The target is a bacterial PAS domain protein.

Target sequence: MVVVNEDMIITLVNPAFCAMFKTTKDQLLYKHARDLLGNVKNFQMAWEQNRVFKSREKQYPKYDLYVRKVIFPIKDEGLLVACIMVDLSHEWHQRNEMPRIKREIIEQVNEVVNKKMHVAQQIAGLLGETTAETKVSLLKLREMLEQETM

Starting minibinder sequence: MPRRLSERSVRRILVRAWKLGQEEFGFSPSFRESYTDVVIEVVRDYGPEFAREVLREVVEDARQ

Computed backbone of the complex, before any changes:
């Protein structure tokens, strides 16, 4: 995920975004989004029109990326624009030969493993406030919250 | 010099990102991982208590 301000300056990035573009937070934060992404017209339009832009697909050949993105404004002390990008490159390469049923089975197995009795212990770890346990506990808490919103 | 986003801005970003990301990507593993990475950054930069508050709001908003 990436967030920009009215000047198209990056104000927030996460590790997943940095990994897709093969760079670091320090190289992106507080720099112009154009320096990485080139054309930022969709961000400027979302900012100017205060509108959500969905199902935007783009290729970044320099990074061997094909992504789908959602671009949305956030009104607060000023107008911010956030973008969520999901990497589709691997899914495009595997789509011809992999049955949809196999993918669903893998996802169901992962859900069962994540629902194991460790959930209560992981929540207790989150409340324990250690840095390493916090990461693991937040990942498990997120998966639980996603299952409940189904 | 306040170059980092305010807590209010971060809260609104995370709540809306979950809703719009779910609508667009569903339960894609890539989306789940990206969102979790943002939450982990928020824990580091704003503390775990704030992050828990935001996640509670995300769940409550998603149920409406």
């Amino acid at each position: 995920m990436v967030v920009v301000n009215e000047d198209m300056i990056i104000t927030l990035v996460n590790p997943a975004f940095c990994a897709m573009f093969k760079t670091t937070k320090d190289q992106l934060l507080y720099k112009h989004a154009r320096d990485l992404l080139g054309n930022v017209k969709n961000f400027q339009m979302a900012w100017e029109q205060n509108r959500v832009f969905k199902s935007r697909e783009k290729q970044y050949p320099k990074y061997d990326l094909y992504v789908r993105k959602v671009i949305f404004p956030i009104k607060d002390e000023g107008l911010l624009v956030a973008c969520i990008m999901v990497d589709l490159s691997h899914e495009w390469h595997q789509r011809n030969e992999m049955p949809r049923i196999k993918r669903e089975i893998i996802e169901q197995v992962n859900e069962v493993v994540n629902k194991k009795m460790h959930v209560a212990q992981q929540i207790a770890g989150l409340l324990g406030e250690t840095t390493a346990e916090t990461k693991v506990s937040l990942l498990k808490l997120r998966e639980m919250l996603e299952q409940e919103t189904m | 010099m306040p170059r980092r986003l305010s807590e209010r801005s971060v809260r609104r970003i995370l709540v809306r990102a979950w809703k719009l990301g779910q609508e667009e990507f569903g339960f894609s593993p890539s989306f789940r991982e990206s969102y979790t990475d943002v939450v982990i950054e928020v824990v580091r930069d704003y503390g775990p208590e704030f992050a828990r508050e935001v996640l509670r709001e995300v769940v409550e908003d998603a149920r409406q």

All structures and effects on binding described here were predicted by computation, and none was confirmed by experiment.

S34H changed a serine in the binder's second helix that hydrogen-bonded to target N14, with bonding from its backbone as well. Carrying S34H, the binder formed a far weaker predicted interaction than the baseline, the best design so far. No reliable bound structure emerged. The imidazole ring may have been too bulky to sit so close to N14.

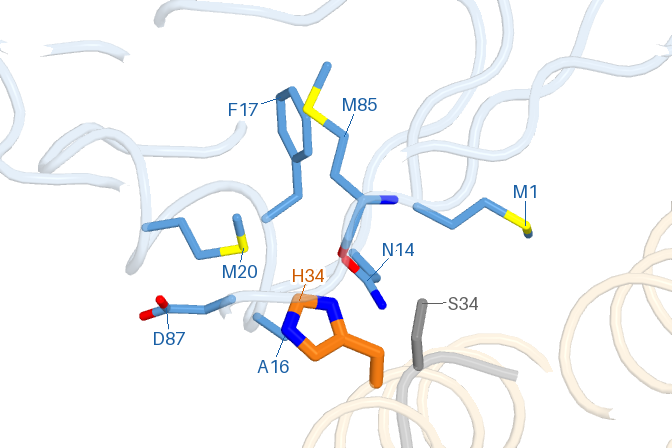
S34H near target M1, N14 and A16, with the old side chain in gray, the new one in orange and target residues in blue. Dashes in these pictures mark polar contacts in a single prediction; the text follows the consensus of the predictions, so the two can differ.

I13W+V39E altered a first-helix isoleucine that lay against target M1, V3 and I74, and a second-helix valine with no lasting target contact. Following these mutations, the binder was predicted to bind much more weakly. Its placement became uncertain. Tryptophan could have overfilled the hydrophobic patch, or glutamate could have disturbed the binder's own packing.

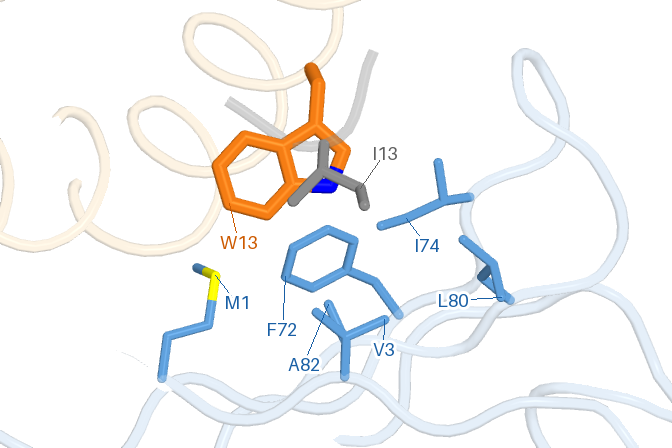
I13W near target M1, V3 and I74.

S34D replaced the binder serine bonded to target N14. When modeled, it appeared to enhance binding, and it became the baseline. D34 kept the bonds to N14, added one to the backbone of target M1, and touched target M1 and A16. The binder shifted, bringing its A17 against target M1. A short hydrogen-bond acceptor probably suited this spot because it could bridge M1 and N14 without the bulk of histidine.

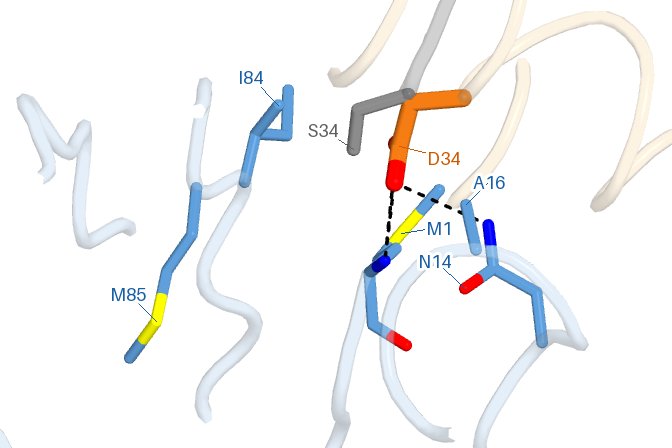
S34D with target M1, N14 and A16.

F31Q+R32M changed second-helix neighbors that rested on target I84 and A120, respectively. The variant was expected to bind far less tightly than the baseline. It had no dependable docking position. Putting a polar amide in place of the ring covering I84 was a plausible cause, though R32M could have contributed.

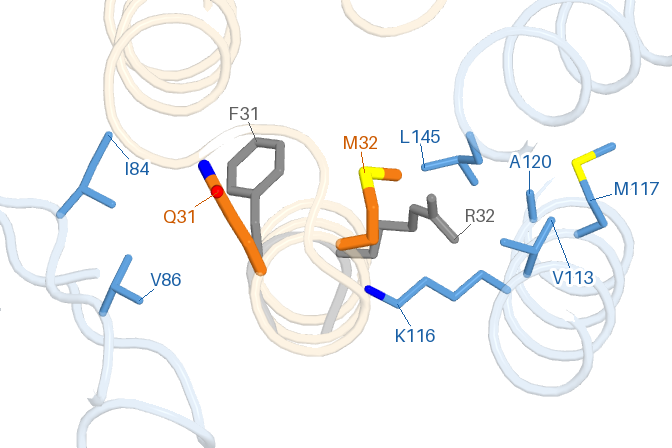
F31Q+R32M near target I84, V86 and A120.

M1H replaced the binder's first residue, which had no consistent contact. With M1H, the predicted interaction roughly matched the baseline's, and the mutation was not kept. The binder moved and its H1 met target Y30, but a contact from a presumably flexible terminus seemed to add little.

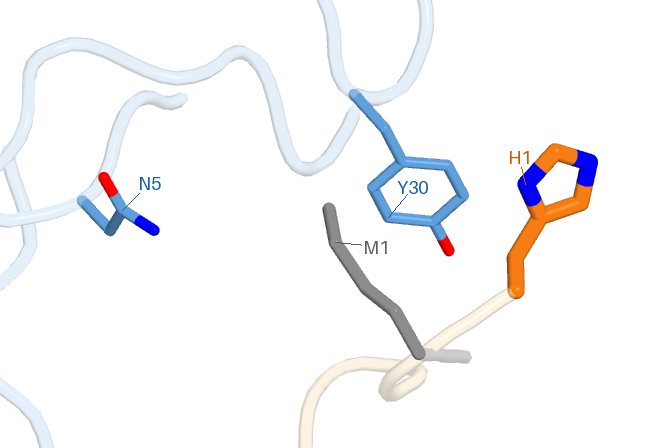
Binder M1H with target N5 and Y30.

E41R reversed the charge of a second-helix glutamate that formed a salt bridge with target K25. After this mutation, predicted binding was much weaker. The complex could not be modeled with confidence. Arginine likely turned an attraction to the lysine into a repulsion.

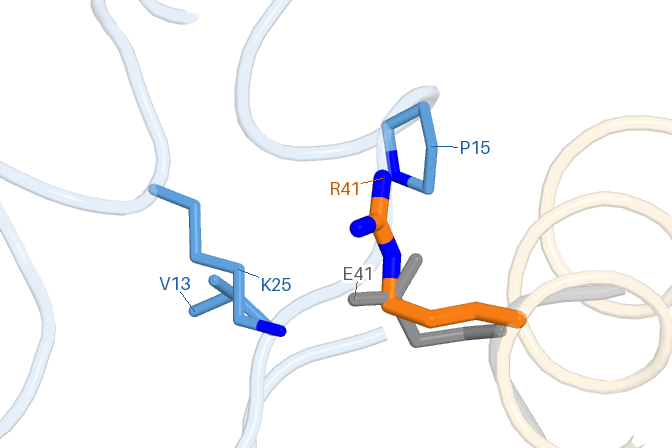
E41R overlaid on the baseline complex near target V13, P15 and K25.

W18F+D34S shrank a first-helix tryptophan that touched target L127 and reverted the binder aspartate bonded to target M1 and N14. In the model, the pair appeared to impair binding severely. No clear binding mode remained. The reversion presumably gave up the earlier gain, while the smaller ring may have loosened packing against L127 or within the binder.

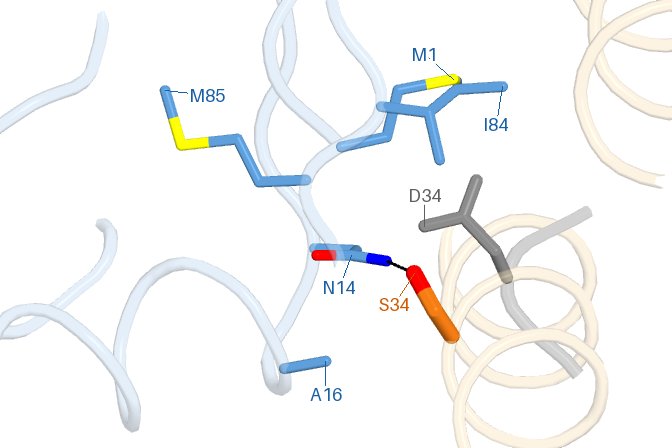
D34S near target M1, N14 and A16.

R3L+F25I changed a binder loop arginine, which touched target Y30 and bonded to it through its backbone, and a first-helix phenylalanine spread across target R68, K69, V70, I84 and V86. This variant was expected to bind much less tightly. Its position on the target was unresolved. Isoleucine, shorter and branched, may have failed to cover the strand surface as the ring did, but its effect was not separated from that of R3L.

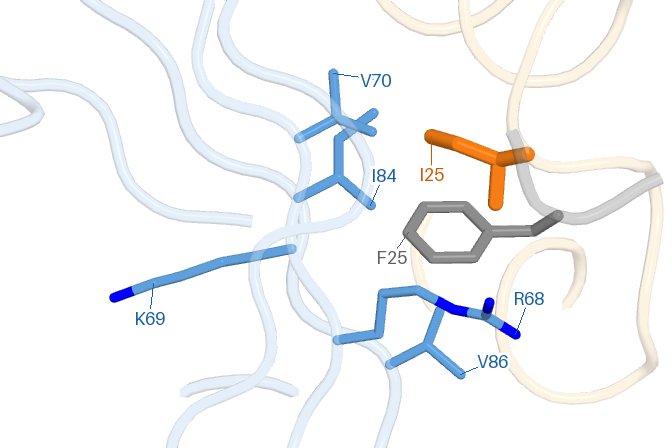
F25I overlaid on the baseline complex near target R68, V70, I84 and V86.

R12Y replaced a first-helix arginine that bonded to the backbone of target K75 and formed a salt bridge with target D76. Carrying tyrosine, the binder made a far weaker predicted interaction. The model found no convincing arrangement. A rigid, neutral ring probably could not reproduce the reach and hydrogen bonding of the charged guanidinium group.

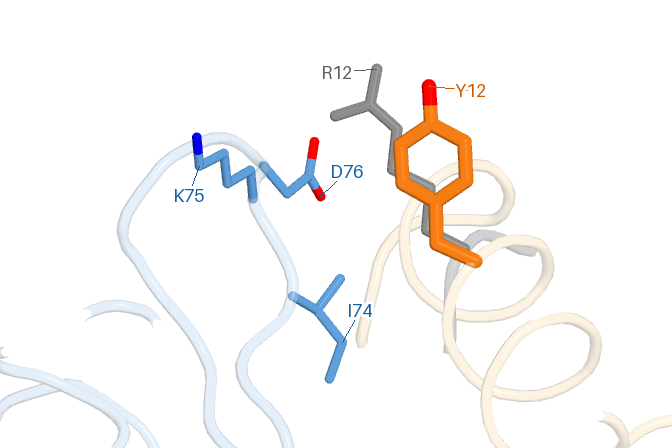
R12Y near target I74, K75 and D76.

S28L+T36F enlarged a binder loop serine that grazed target V86 and a second-helix threonine that grazed target I123. Following these mutations, the binder was predicted to bind far more weakly. L28 only brushed target V86 and L88, while F36 lay on target R142 and L145. The binder shifted, losing the bond from its S9 backbone to target D76 and the contacts of its A17 and D34 backbone-directed bond with target M1. The added bulk may have pushed it away from more useful interactions.

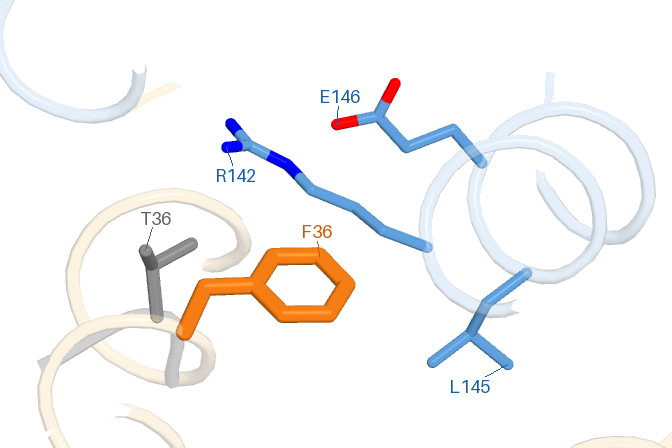
T36F with target R142, L145 and E146, the old binder overlaid on the new complex.

R52Y+R56Y replaced third-helix arginines, the first touching target L138 and the second lacking a stable partner. As modeled, the pair appeared to impair binding greatly. No trustworthy complex formed. The sparse original contacts did not explain so large a loss.

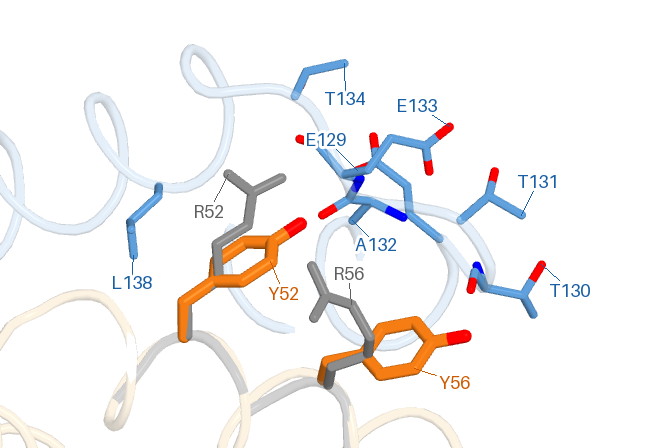
R52Y+R56Y overlaid on the baseline complex near target E133, T134 and L138.

V58I lengthened a third-helix valine that touched target L127. The variant was expected to bind about as well as the baseline, and was not retained. In the shifted complex, I58 had no persistent contact and binder A17 left target M1, suggesting that those contacts mattered little.

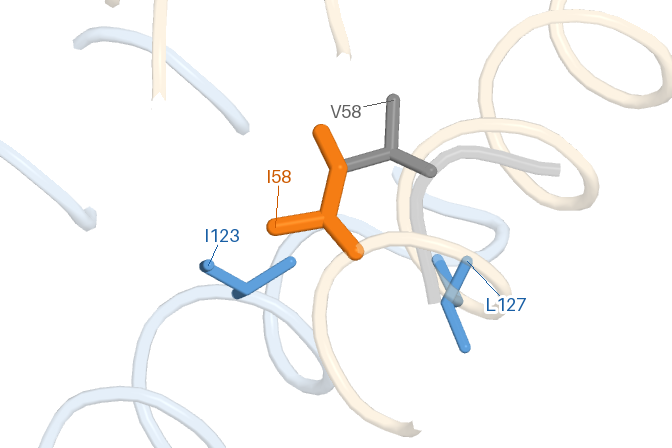
V58I with target I123 and L127.

E24V+D37S changed two acidic binder residues. E24, in the first helix, bonded to target S55, touched V70 and formed a salt bridge with R68. D37, in the second, lay on target N14, P15 and A16 and bonded to the A16 backbone. With both mutations, the predicted interaction was stronger, and the variant became the baseline. V24 rested on target K54 and V70, while S37 still touched N14 and bonded to A16. The binder moved, and its A17 and F25 lost contact with target M1 and K69, respectively. Valine may have suited the nonpolar surface around V70, and serine may have kept the bond without burying a charge. Neither was tested alone.

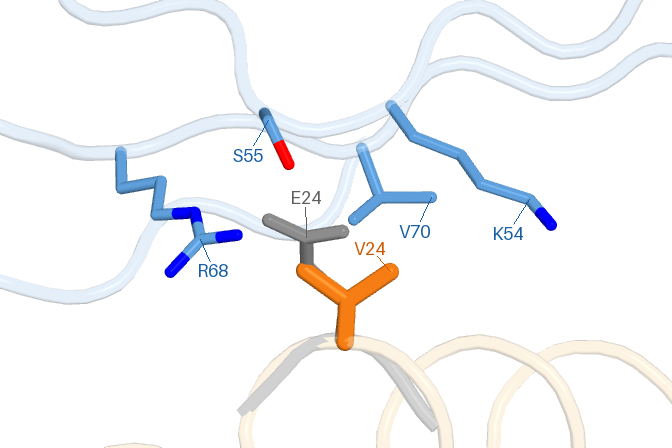
E24V with target K54, S55, R68 and V70, the old binder overlaid on the new complex.

L5P+S9A altered a binder loop leucine lying on target T11, L12 and L80, and a first-helix serine bonded to target D76. After these mutations, predicted binding was stronger, and both were carried forward. P5 kept the leucine's partners and A9 sat against D76. As the binder shifted, its P2 reached target I9, its R4 backbone bonded to target Y30, and its S6 bonded to D76, while its R8 lost the salt bridge to D76. Proline may have ordered the loop and alanine steadied the helix, though their shares were unknown.

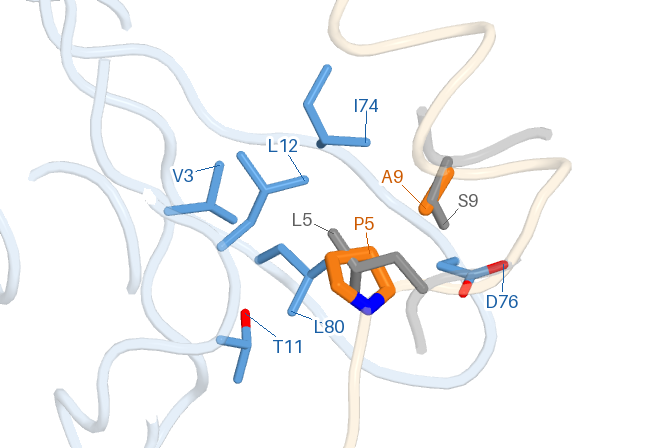
L5P+S9A with target T11, L12, D76 and L80.

V59A trimmed a third-helix valine that touched target A120 and Q121. In the model, it appeared to leave binding essentially unaffected, so the baseline stayed. The binder moved and A59 made no regular contact, implying that this packing was dispensable.

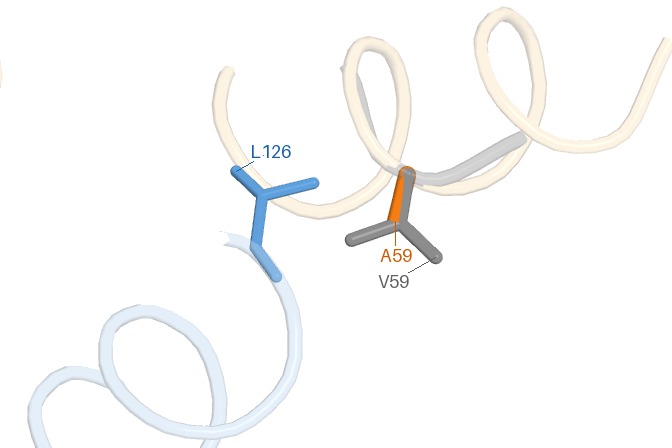
V59A near target L126, the old binder overlaid on the new complex.

L20Q+R56Y changed a first-helix leucine seated on target V52, V70 and F72, and a third-helix arginine that skimmed target A124. The variant was expected to bind less tightly than the baseline. Q20 kept the same neighbors, and Y56 had no stable partner. The shifted binder regained the R8 salt bridge to target D76 and the F25 contact with target K69, but its A17 left target F72. A polar amide on a hydrophobic patch was a likely cost, although R56Y could also have hurt.

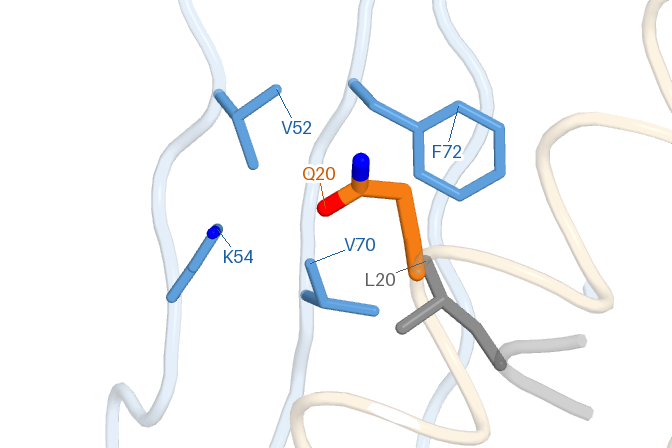
L20Q with target V52, V70 and F72.

V38T+I40L changed a second-helix valine touching target M1 and N14, and a nearby isoleucine without a steady partner. Carrying both, the binder formed a predicted interaction on a par with the baseline's, and neither was kept. T38 stayed on M1 and hydrogen-bonded to N14, while L40 reached target L145. With the accompanying shift, binder E41 met N14 and binder D34 lost its packing against M1. Gains and losses may have canceled.

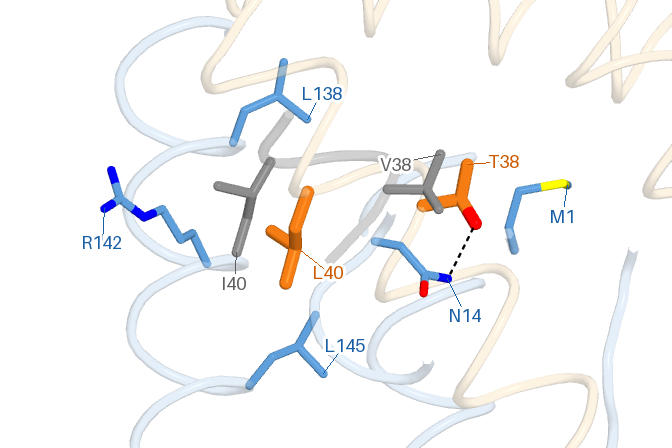
V38T+I40L with target M1, N14 and L145.

F31P+S37A replaced the binder phenylalanine on target I84 and the binder serine that touched target N14 and A16 and bonded to the A16 backbone. Following these mutations, predicted binding was far weaker. The binder had no well-defined placement. Proline removed the ring and could have distorted the second helix, and alanine lacked the hydroxyl, so either could have been responsible.

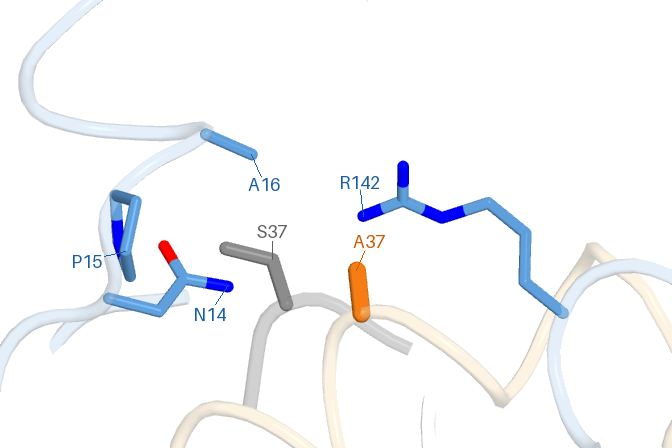
S37A overlaid on the baseline complex near target N14, P15 and A16.

S6T added a methyl group to a binder loop serine bonded to target D76. When modeled, it appeared to leave binding about the same, and it was not adopted. T6 kept the bond and also leaned on D76 as the binder shifted. The hydroxyl common to both residues probably did the useful work.

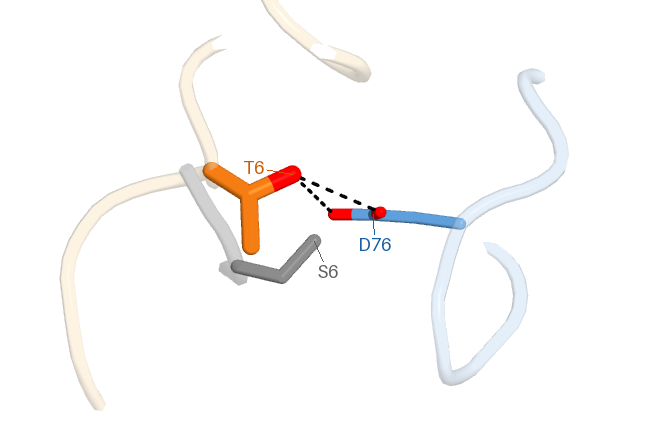
S6T with target D76.

The best design carried L5P+S9A+E24V+S34D+D37S. Its interface was modeled with confidence, and its predicted binding was far stronger than that of the starting design.

Final sequence: MPRRPSERAVRRILVRAWKLGQEVFGFSPSFREDYTSVVIEVVRDYGPEFAREVLREVVEDARQ

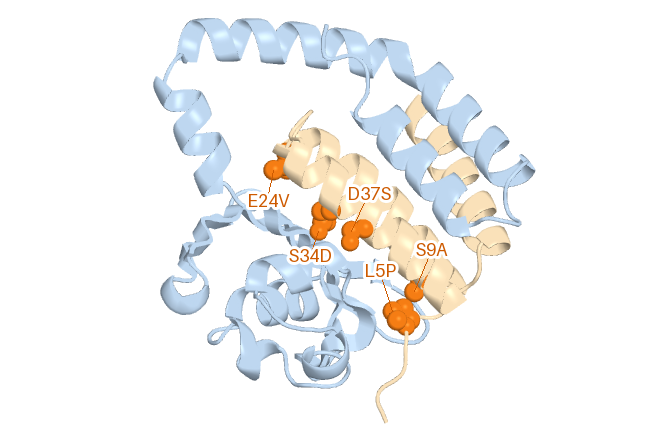
The final complex, with the target in pale blue, the binder in pale orange and the side chains changed from the start as orange spheres.

Overall, the predictions favored a nonpolar first-helix face on the target's strands: binder I13 on target V3 and I74, L20 on V52, V70 and F72, V24 beside V70, and the F25 ring on V70, I84 and V86, joined by second-helix F31 on I84. Proline at binder position 5 and alanine at 9 were favored together. Most of this evidence came from paired mutations, leaving individual contributions uncertain.

Single mutations gave the clearest preferences: aspartate at binder position 34 for target M1 and N14, glutamate at 41 opposite target K25, and arginine at 12 beside the target K75 backbone. Small hydroxyl residues appeared to suit position 6, at target D76, and position 37, at target A16. Conservative changes at 38, 40, 58 and 59 brought no predicted gain. The predictions disfavored rings at 12 and 34 and a positive charge at 41 and, less certainly, extra bulk at 13, 28 and 36, tyrosines at 52 and 56, polar side chains on the hydrophobic patches, and loss of the rings at 25 and 31.